Scientist: The site on this target is awkward. Greasy patches of proline, methionine and aromatic side chains lie beside several lysines, and stretches of exposed backbone want hydrogen-bond partners. A binder has to cover the grease, answer the charge and satisfy the backbone all at once. The target is the MD-2-related lipid-recognition domain-containing protein from the firefly Photinus pyralis.
Target: MYLFSGINLVALFLLCDTKTMGPPGTIHLDLVEPCGENPGGDVELETDLHKIDALGSKALSATIRMKIPLDDAVTYKIEVRKWDDGWKLQMDHSGKLCEETMKFAPKLWDQLKSVSTPEMPDECSLEPGEYKVKNLKAMTKDMAIPSIYYGKLQVEIWFYRDEELISCLVIEGDSQAPAGQ
The starting binder, a 74-residue minibinder, is the first parent: SWADYYLEWLDDFPLDDEQRRALRRVLEALRARGDERLTEAFVQRFLVPPDRGASPFFPYASVDQLEAVERALQ

This is the structural model for those sequences.
Amino acid sequence: MYLFSGINLVALFLLCDTKTMGPPGTIHLDLVEPCGENPGGDVELETDLHKIDALGSKALSATIRMKIPLDDAVTYKIEVRKWDDGWKLQMDHSGKLCEETMKFAPKLWDQLKSVSTPEMPDECSLEPGEYKVKNLKAMTKDMAIPSIYYGKLQVEIWFYRDEELISCLVIEGDSQAPAGQ
Amino acid sequence: SWADYYLEWLDDFPLDDEQRRALRRVLEALRARGDERLTEAFVQRFLVPPDRGASPFFPYASVDQLEAVERALQ
């Protein structure tokens, strides 16, 4: 019993009503683009975010041209910002791309490889070459992740090899908590 | 419900067997109670990062903590 008064209980209840994170609900993507300045990058990205049905569901098609392999030497940095009278940083994290993808979000890799030509391997590794992704959908319930930020979000991801920037991606959208009934 | 989501994907989370079993028991108890506010409070306390600097990847609760929650739900 760590609460001393009803004021603490009311404060806890109010915090539950203003959730910043929780299980994935609905995501509406507004933008998926390479970051603006990427001269001489070893990985080139072309992206096309488009509607796929009359309900406004969106899918991502992309072309990935790699002069270098994707392997254990690739790292990433991610920054998540929420719009609240300006973009406010919510989280930043750096890590090994393949290791963390396969440990914490293997379903994301499965989704990516299922829509790629040539076929990507079961492992998070790619030989240099050109890969085309066709109609990758942001199906949050199939991501099998424990939590996601809610709100109007901007996600920036920088990819590195041996501390050298090789590619950059910006994702913007709206993440909503699962609707109750 | 939130409990249904976590129970659906529990086997895909990077948990050891003991943590997974303990978490499953708590989630099943929460689902049986049907009190969504209580379930959301559990998620906020134990299944999301406790602060901005924490790793975005769990586990955030020990087996002992999960077993204490299970006892409190009974």
């Amino acid at each position: 019993m760590y609460l001393f008064s009803g004021i603490n209980l009311v404060a806890l209840f109010l915090l539950c009503d203003t959730k910043t994170m929780g299980p994935p609900g609905t995501i509406h993507l507004d933008l998926v683009e390479p970051c603006g300045e990427n001269p001489g990058g070893d990985v080139e990205l072309e992206t096309d975010l488009h509607k796929i049905d009359a309900l406004g569901s969106k899918a991502l098609s992309a072309t990935i041209r790699m002069k270098i392999p994707l392997d254990d030497a690739v790292t990433y940095k991610i920054e998540v910002r929420k719009w609240d009278d300006g973009w406010k940083l919510q989280m930043d994290h750096s890590g090994k791309l393949c290791e963390e993808t396969m440990k914490f979000a293997p379903k994301l890799w499965d989704q990516l490889k299922s829509v790629s030509t040539p076929e990507m391997p079961d492992e998070c590794s790619l030989e240099p070459g050109e890969y085309k992704v066709k109609n990758l959908k942001a199906m949050t319930k199939d991501m099998a992740i424990p939590s996601i930020y809610y709100g109007k979000l901007q996600v920036e991801i920088w990819f590195y090899r041996d501390e050298e920037l090789i590619s950059c991606l910006v994702i913007e959208g709206d993440s909503q908590a699962p609707a109750g009934q | 419900s939130w409990a249904d989501y976590y129970l659906e994907w529990l086997d895909d989370f990077p948990l050891d067997d003991e943590q997974r079993r303990a978490l499953r028991r708590v989630l099943e108890a929460l689902r049986a109670r049907g009190d969504e506010r209580l379930t959301e409070a559990f998620v906020q306390r134990f299944l999301v990062p406790p602060d901005r600097g924490a790793s975005p990847f769990f586990p955030y609760a020990s087996v002992d903590q999960l077993e204490a929650v299970e006892r409190a739900l009974q």

Colleague: One caution first: the structures and the binding effects are all computed, with a model judging each interface, and nothing here is measured.

Scientist: Round one, then. Suppose someone swapped in Y6→K on the binder's first helix and R52→K in its long loop. Would that be an upgrade for binding?

Colleague: No, a large predicted downgrade, so the parent stays. In the parent, binder Y6 lies against target P23 and P146, and its side chain hydrogen-bonds to the backbone of P146. Binder R52 rests on target Q90. With both lysines in, the model can't settle on a trustworthy pose, so there are no new contacts to read. My inference is that a charged, flexible lysine replaces an aromatic ring poorly between two prolines.

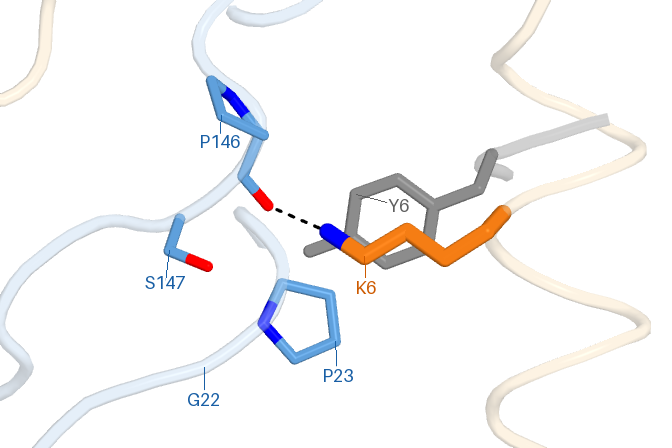
Binder Y6→K, with the old side chain in gray, the new one in orange and target residues G22, P23, P146 and S147 in blue. In every panel, a dashed line is a polar contact in that particular model; some don't hold up in repeat predictions, and the text doesn't count them.

Scientist: Next, P49→V and F57→Y, both in that loop. Is the pair tolerated without loss of affinity?

Colleague: No, some affinity is predicted to be lost. Binder P49 sits on target M21, and V49 has no lasting contact. Y57 keeps F57's packing on target H93 and F104, adds M91, and hydrogen-bonds to Y76. Yet the pose shifts, and binder F13 loses target A144. A new hydrogen bond evidently doesn't guarantee a gain, and the pair can't be separated.

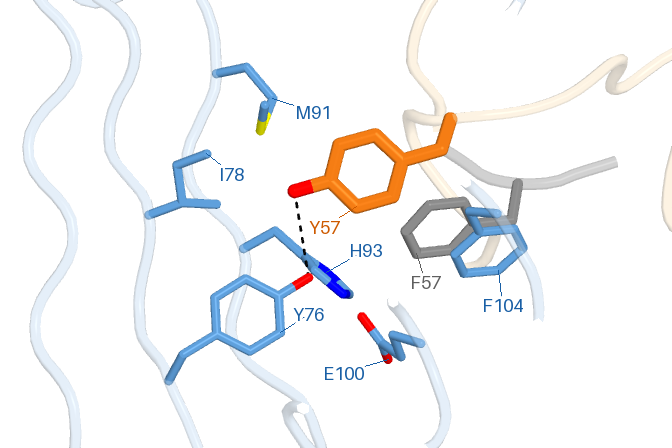
Binder F57→Y, drawn with target residues Y76, I78, M91, H93, E100 and F104.

Scientist: Now E40→Q on the third helix, with R52→K again. Is this binder a worse binder than the parent is?

Colleague: Yes, it is predicted to bind worse. Binder E40 forms a salt bridge with target K19 and packs on it. Q40 still packs there, but it is neutral, so the salt bridge goes. K52 makes only marginal contact with target Q90 and M91. Losing the charge pair is a plausible reason, though R52→K may contribute.

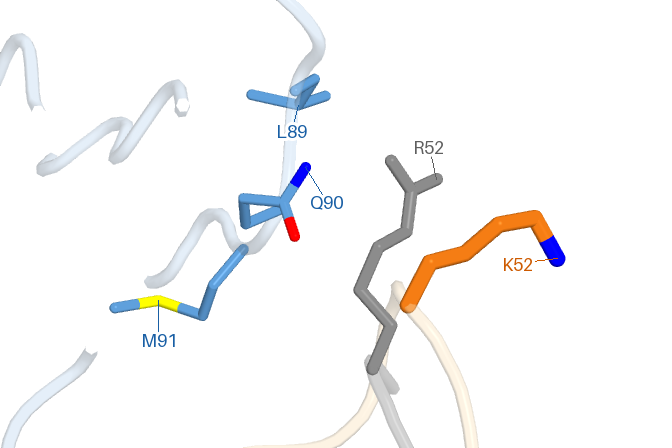
Binder R52→K, drawn with target residues L89, Q90 and M91.

Scientist: Before I put Y6→T and V48→I on the order sheet, tell me: do they hurt binding to the target?

Colleague: Yes, binding is predicted to suffer badly. Y6 has the proline contacts and backbone hydrogen bond I described, while binder V48, in the loop, packs on target M21 and S147. The model again gives no dependable pose. Threonine keeps a hydroxyl but loses the ring, which probably leaves the prolines poorly covered. The share due to V48→I is unknown.

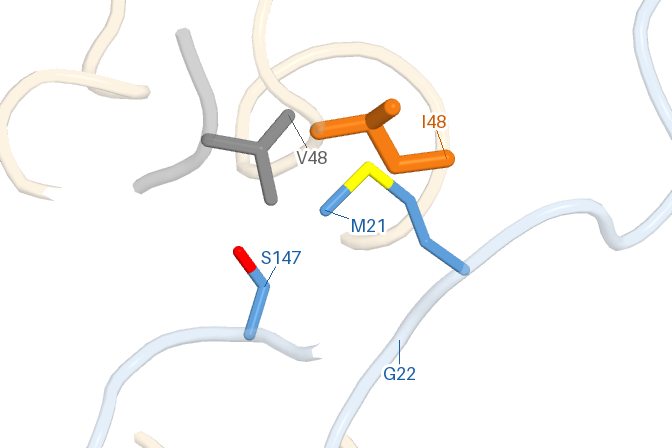
Binder V48→I, drawn with target residues M21, G22 and S147.

Scientist: Assuming a variant with W9→R on the first helix and P49→H in the loop were built, would it beat the parent at binding the target?

Colleague: Probably not; it is predicted to fall short. Binder W9 packs on target K107, K141, D142 and A144, and its side chain hydrogen-bonds to the backbone of K141. R9 keeps only A144. H49, like V49 before it, loses the hold on target M21. Placing a positive arginine near two lysines looks unfavorable, but P49→H could share the blame.

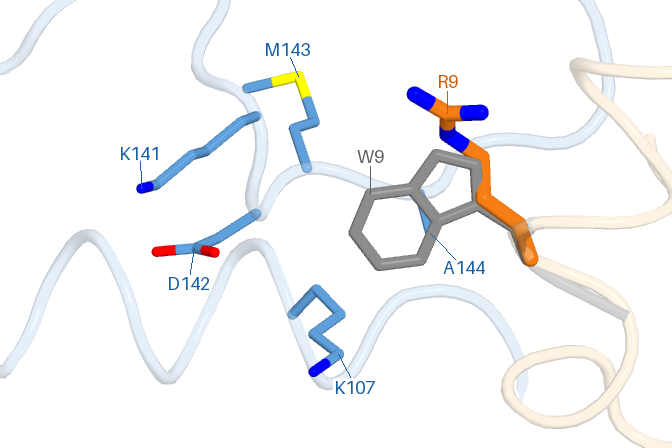
Binder W9→R, drawn with target residues K107, K141, D142, M143 and A144.

Scientist: Three together: Y5→G on the first helix, F13→Y in the loop after it, and Q44→Y on the third helix. Would they disrupt binding to the target?

Colleague: Yes, binding is predicted to be disrupted. Binder Y5 packs on target P23 and P24, and its side chain hydrogen-bonds to the backbone of I145; glycine has no side chain to do either. Y13 keeps A144 but drops I145 and P146. Y44 keeps Q44's hydrogen bond to the backbone of M21 and adds packing on M21. The Y5 loss is the most obvious one, but the trio isn't separated.

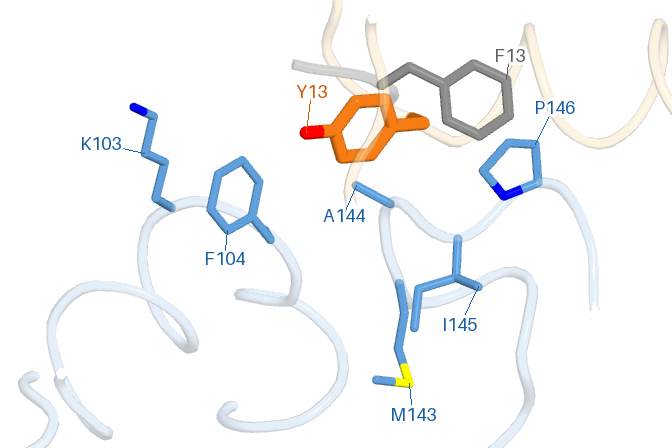
Binder F13→Y, drawn with target residues K103, F104, M143, A144, I145 and P146.

Scientist: Suppose someone swapped in R45→I on the third helix and P59→I near the end of the loop. Would that be an upgrade for binding?

Colleague: Yes, a predicted upgrade, and this variant becomes the parent. Neither original residue has a steady target contact. I45 doesn't gain one, but I59 packs on target P146, a sensible match of greasy surfaces. Nearby, binder W2 picks up target P178, F57 picks up I145, and P56 trades H93 for M91. The contacts say nothing about what R45→I does.

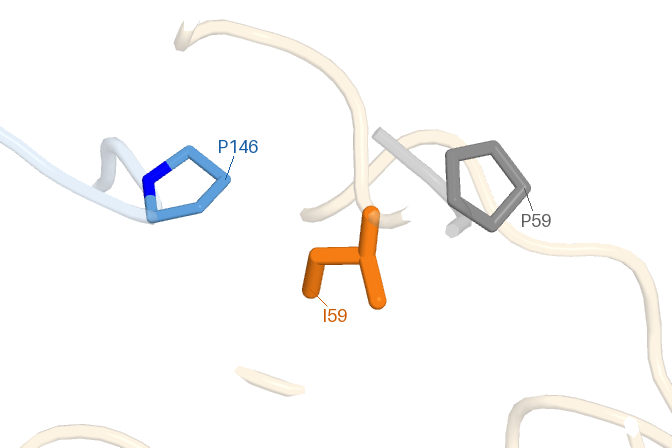
Binder P59→I, drawn with target residue P146.

Scientist: On that new parent, Y6→F and P56→G. Is the pair tolerated without loss of affinity?

Colleague: No, a large loss of affinity is predicted. Y6→F keeps the ring and removes only the hydroxyl, and with it the side chain's hydrogen bond to the P146 backbone. Binder P56 packs on target M91, and its own backbone hydrogen-bonds to S147; glycine gives up the side-chain packing and adds flexibility. No trustworthy pose results, so the damage can't be divided between them.

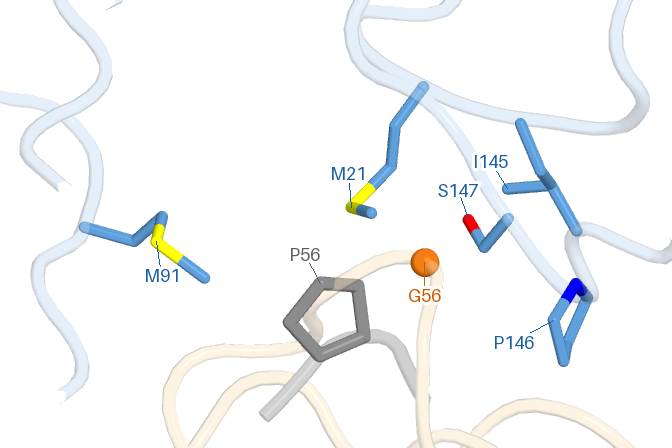
Binder P56→G, drawn with target residues M21, M91, I145, P146 and S147.

Scientist: And Y6→F again, with P56→I and F57→N? Is that a worse binder than the parent is?

Colleague: Yes, it is predicted to bind much worse, again without a pose to lean on. Besides the lost hydroxyl at position 6, N57 puts a small polar side chain where binder F57 packs on target F104 and I145. That is a poor exchange on a greasy patch, I'd infer, though three changes are tangled together.

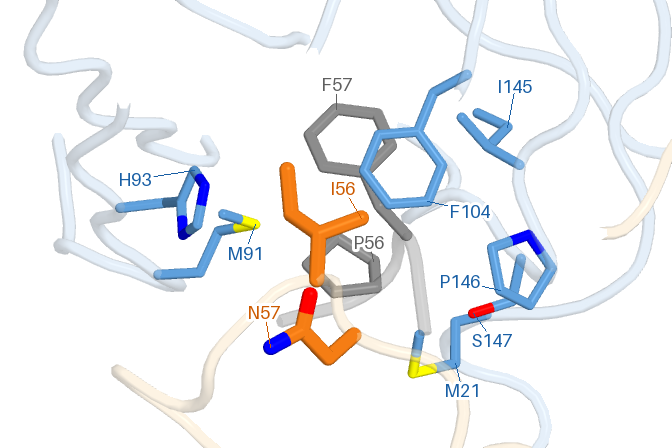
Binder P56→I and F57→N, drawn with target residues M21, M91, H93, F104, I145, P146 and S147.

Scientist: Before I put I45→Y and I59→W on the order sheet, tell me: do they hurt binding to the target?

Colleague: Yes, binding is predicted to suffer. Position 45 has no steady target contact before or after. At position 59, tryptophan loses the isoleucine's packing on target P146. So more greasy bulk isn't automatically more contact; the larger ring probably fits poorly there.

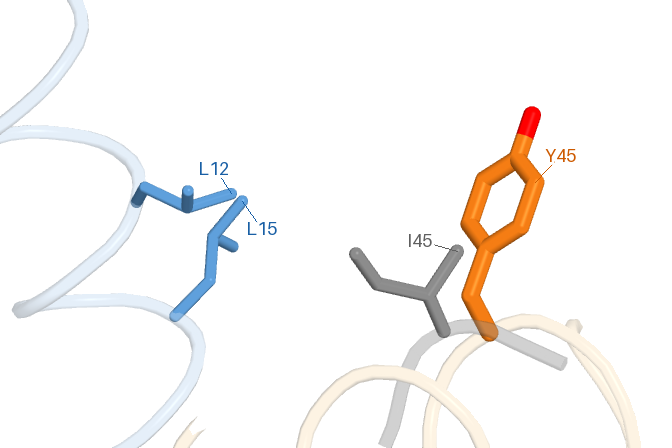
Binder I45→Y, drawn with target residues L12 and L15.

Scientist: Assuming the F57→L and F58→M variant were built, both in the loop, would it beat the parent?

Colleague: Probably not; it is predicted to fall well short. L57 actually touches more, packing on target H93, E100, F104 and I145. M58, however, loses F58's contact with F104. The pose shifts, binder W2 drops target P178, and the side chains of Y5 and Y6 change hydrogen-bond partners. Leucine's lack of an aromatic ring may matter, but the contacts don't fully explain so large a drop.

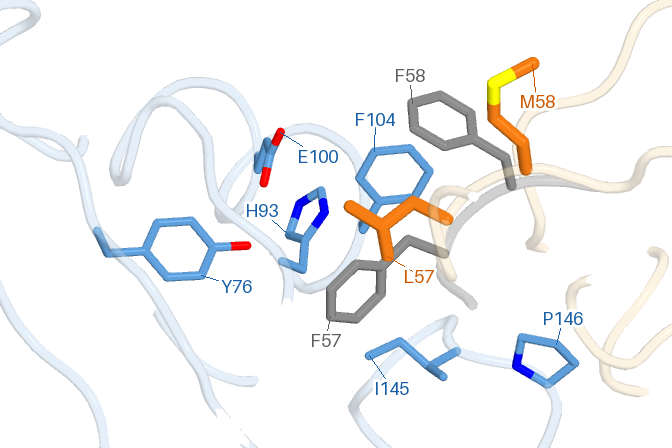
Binder F57→L and F58→M, drawn with target residues Y76, H93, E100, F104, I145 and P146.

Scientist: Would A54→L with F58→E, again in the loop, disrupt binding to the target?

Colleague: No, the pair is predicted to enhance binding, and it becomes the parent. A54 has no steady contact, and L54 only grazes target M91 and Y149. E58 still packs on target F104, as F58 does, so aromaticity isn't essential at 58. The backbones of binder P56 and target S147 also pair more fully. No salt bridge appears for E58, so the source of the gain stays open.

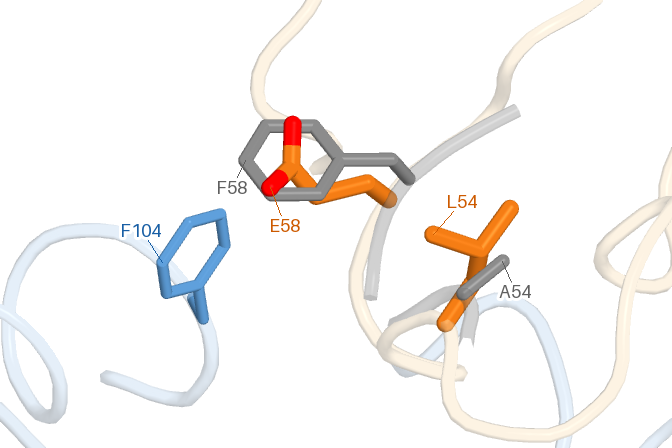
Binder F58→E and A54→L, drawn with target residue F104.

Scientist: Suppose someone swapped in F13→V, R52→S and F57→L. Would that be an upgrade for binding?

Colleague: No, a large predicted downgrade. V13 keeps target P146 but loses A144 and I145. S52 loses R52's already faint touch on L89 and Q90. L57 keeps F104 but not I145. The pose shifts too, and binder W9 and P49 lose target K107 and M21. Smaller side chains in place of two phenylalanines probably cover less grease, though no single change can be singled out.

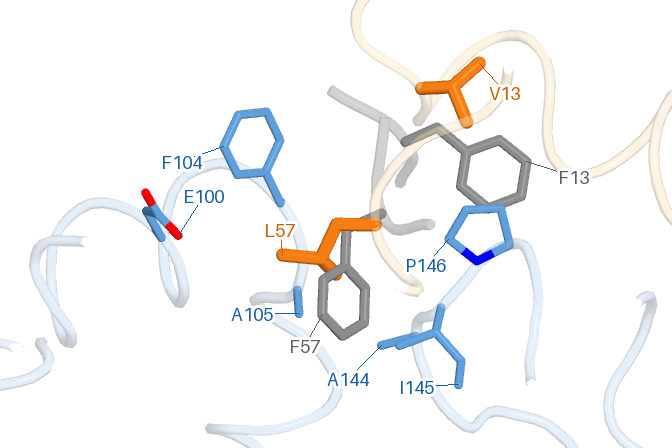
Binder F57→L and F13→V, drawn with target residues E100, F104, A105, A144, I145 and P146.

Scientist: Then W9→N on the first helix, S55→P in the loop and Q65→E on the fourth helix. Is the set tolerated without loss of affinity?

Colleague: No, affinity is predicted to drop. N9 keeps target A144 but loses W9's packing on K107 and its hydrogen bond to the K141 backbone. P55 gains packing on target H93, while E65, like Q65, has no steady contact. In the shifted pose, binder P49 comes off target M21 and F57 comes off F104. Those losses plausibly outweigh the proline's gain.

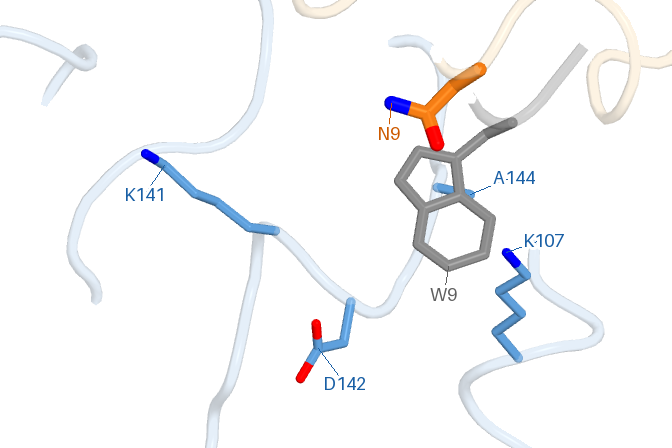
Binder W9→N, drawn with target residues K107, K141, D142 and A144.

Scientist: And P56→F with Q65→E? Is that a worse binder than the parent is?

Colleague: Yes, it is predicted to bind worse. F56 packs on target I78 and M91, but P56's packing on M21 and S147 and its backbone hydrogen bonding to S147 disappear. Binder F13, P49 and E58 each lose a target contact as well. The new ring seems to find grease at the expense of its surroundings, with E65 only brushing target F4.

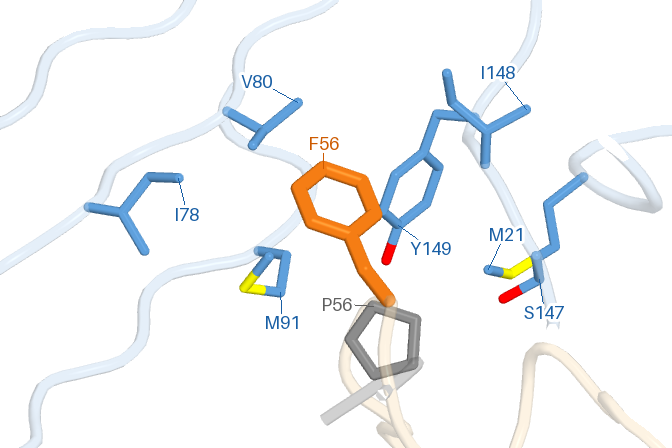
Binder P56→F, drawn with target residues M21, I78, V80, M91, S147, I148 and Y149.

Scientist: Before I put W9→N, S55→P and P56→F on the order sheet, with Q65 left alone, tell me: do they hurt binding to the target?

Colleague: No, they are predicted to help, and this variant becomes the parent. N9 again keeps only target A144. But P55 now packs on M91 and H93, and F56 packs on M91, I145, S147 and Y149 while its backbone still hydrogen-bonds to S147. The likely reason is broader greasy contact without losing that backbone link. The gain belongs to the trio, not to any one member.

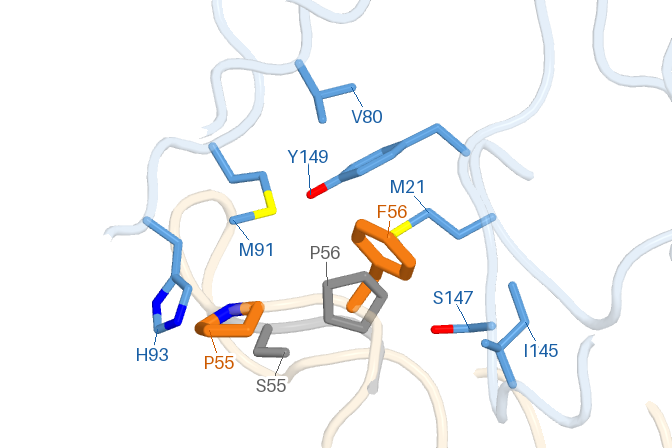
Binder P56→F and S55→P, drawn with target residues M21, V80, M91, H93, I145, S147 and Y149.

Scientist: That's the last round. Where does it end up?

Colleague: With that last variant, the best of all, predicted to bind far better than the start. It carries W9→N, R45→I, A54→L, S55→P, P56→F, F58→E and P59→I.
Final design: SWADYYLENLDDFPLDDEQRRALRRVLEALRARGDERLTEAFVQIFLVPPDRGLPFFEIYASVDQLEAVERALQ

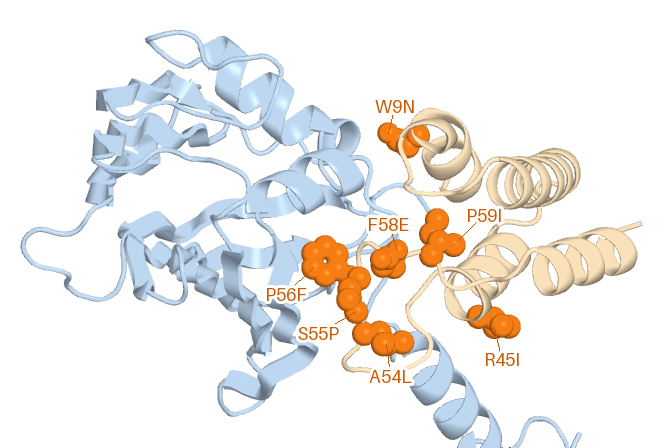
The whole final complex, with the target in pale blue, the binder in pale orange and the side chains that differ from the start as orange spheres.

Scientist: So what does this target want from a binder?

Colleague: On the first helix, the predictions favor tyrosine at 6, with both its ring and its hydroxyl: K, T and F all come with large losses, though always alongside other changes. Tyrosine at 5 and phenylalanine at 13 also look worth keeping, on thinner evidence. D12 holds a salt bridge to target K107 throughout the parents and is never tested. Position 9 depends on context: asparagine appears in both a losing and a winning set.

On the third helix, keep an acid at 40 to face target K19, and Q44 for the M21 backbone.

In the loop, keep proline at 49 over target M21 and phenylalanine at 57; Y, N and L there all sit in losing sets. Isoleucine suits 59 better than tryptophan seems to. Glutamate is accepted at 58. Proline at 55 and phenylalanine at 56 work together in the final design, but each also appears in a losing set. Both of those sets include Q65→E, which is grounds for suspicion, not a verdict.

Above all, avoid trading the ring at 6 or 57 for something small, polar or charged, and don't count new contacts as a gain until you've checked what the rest of the interface gives up.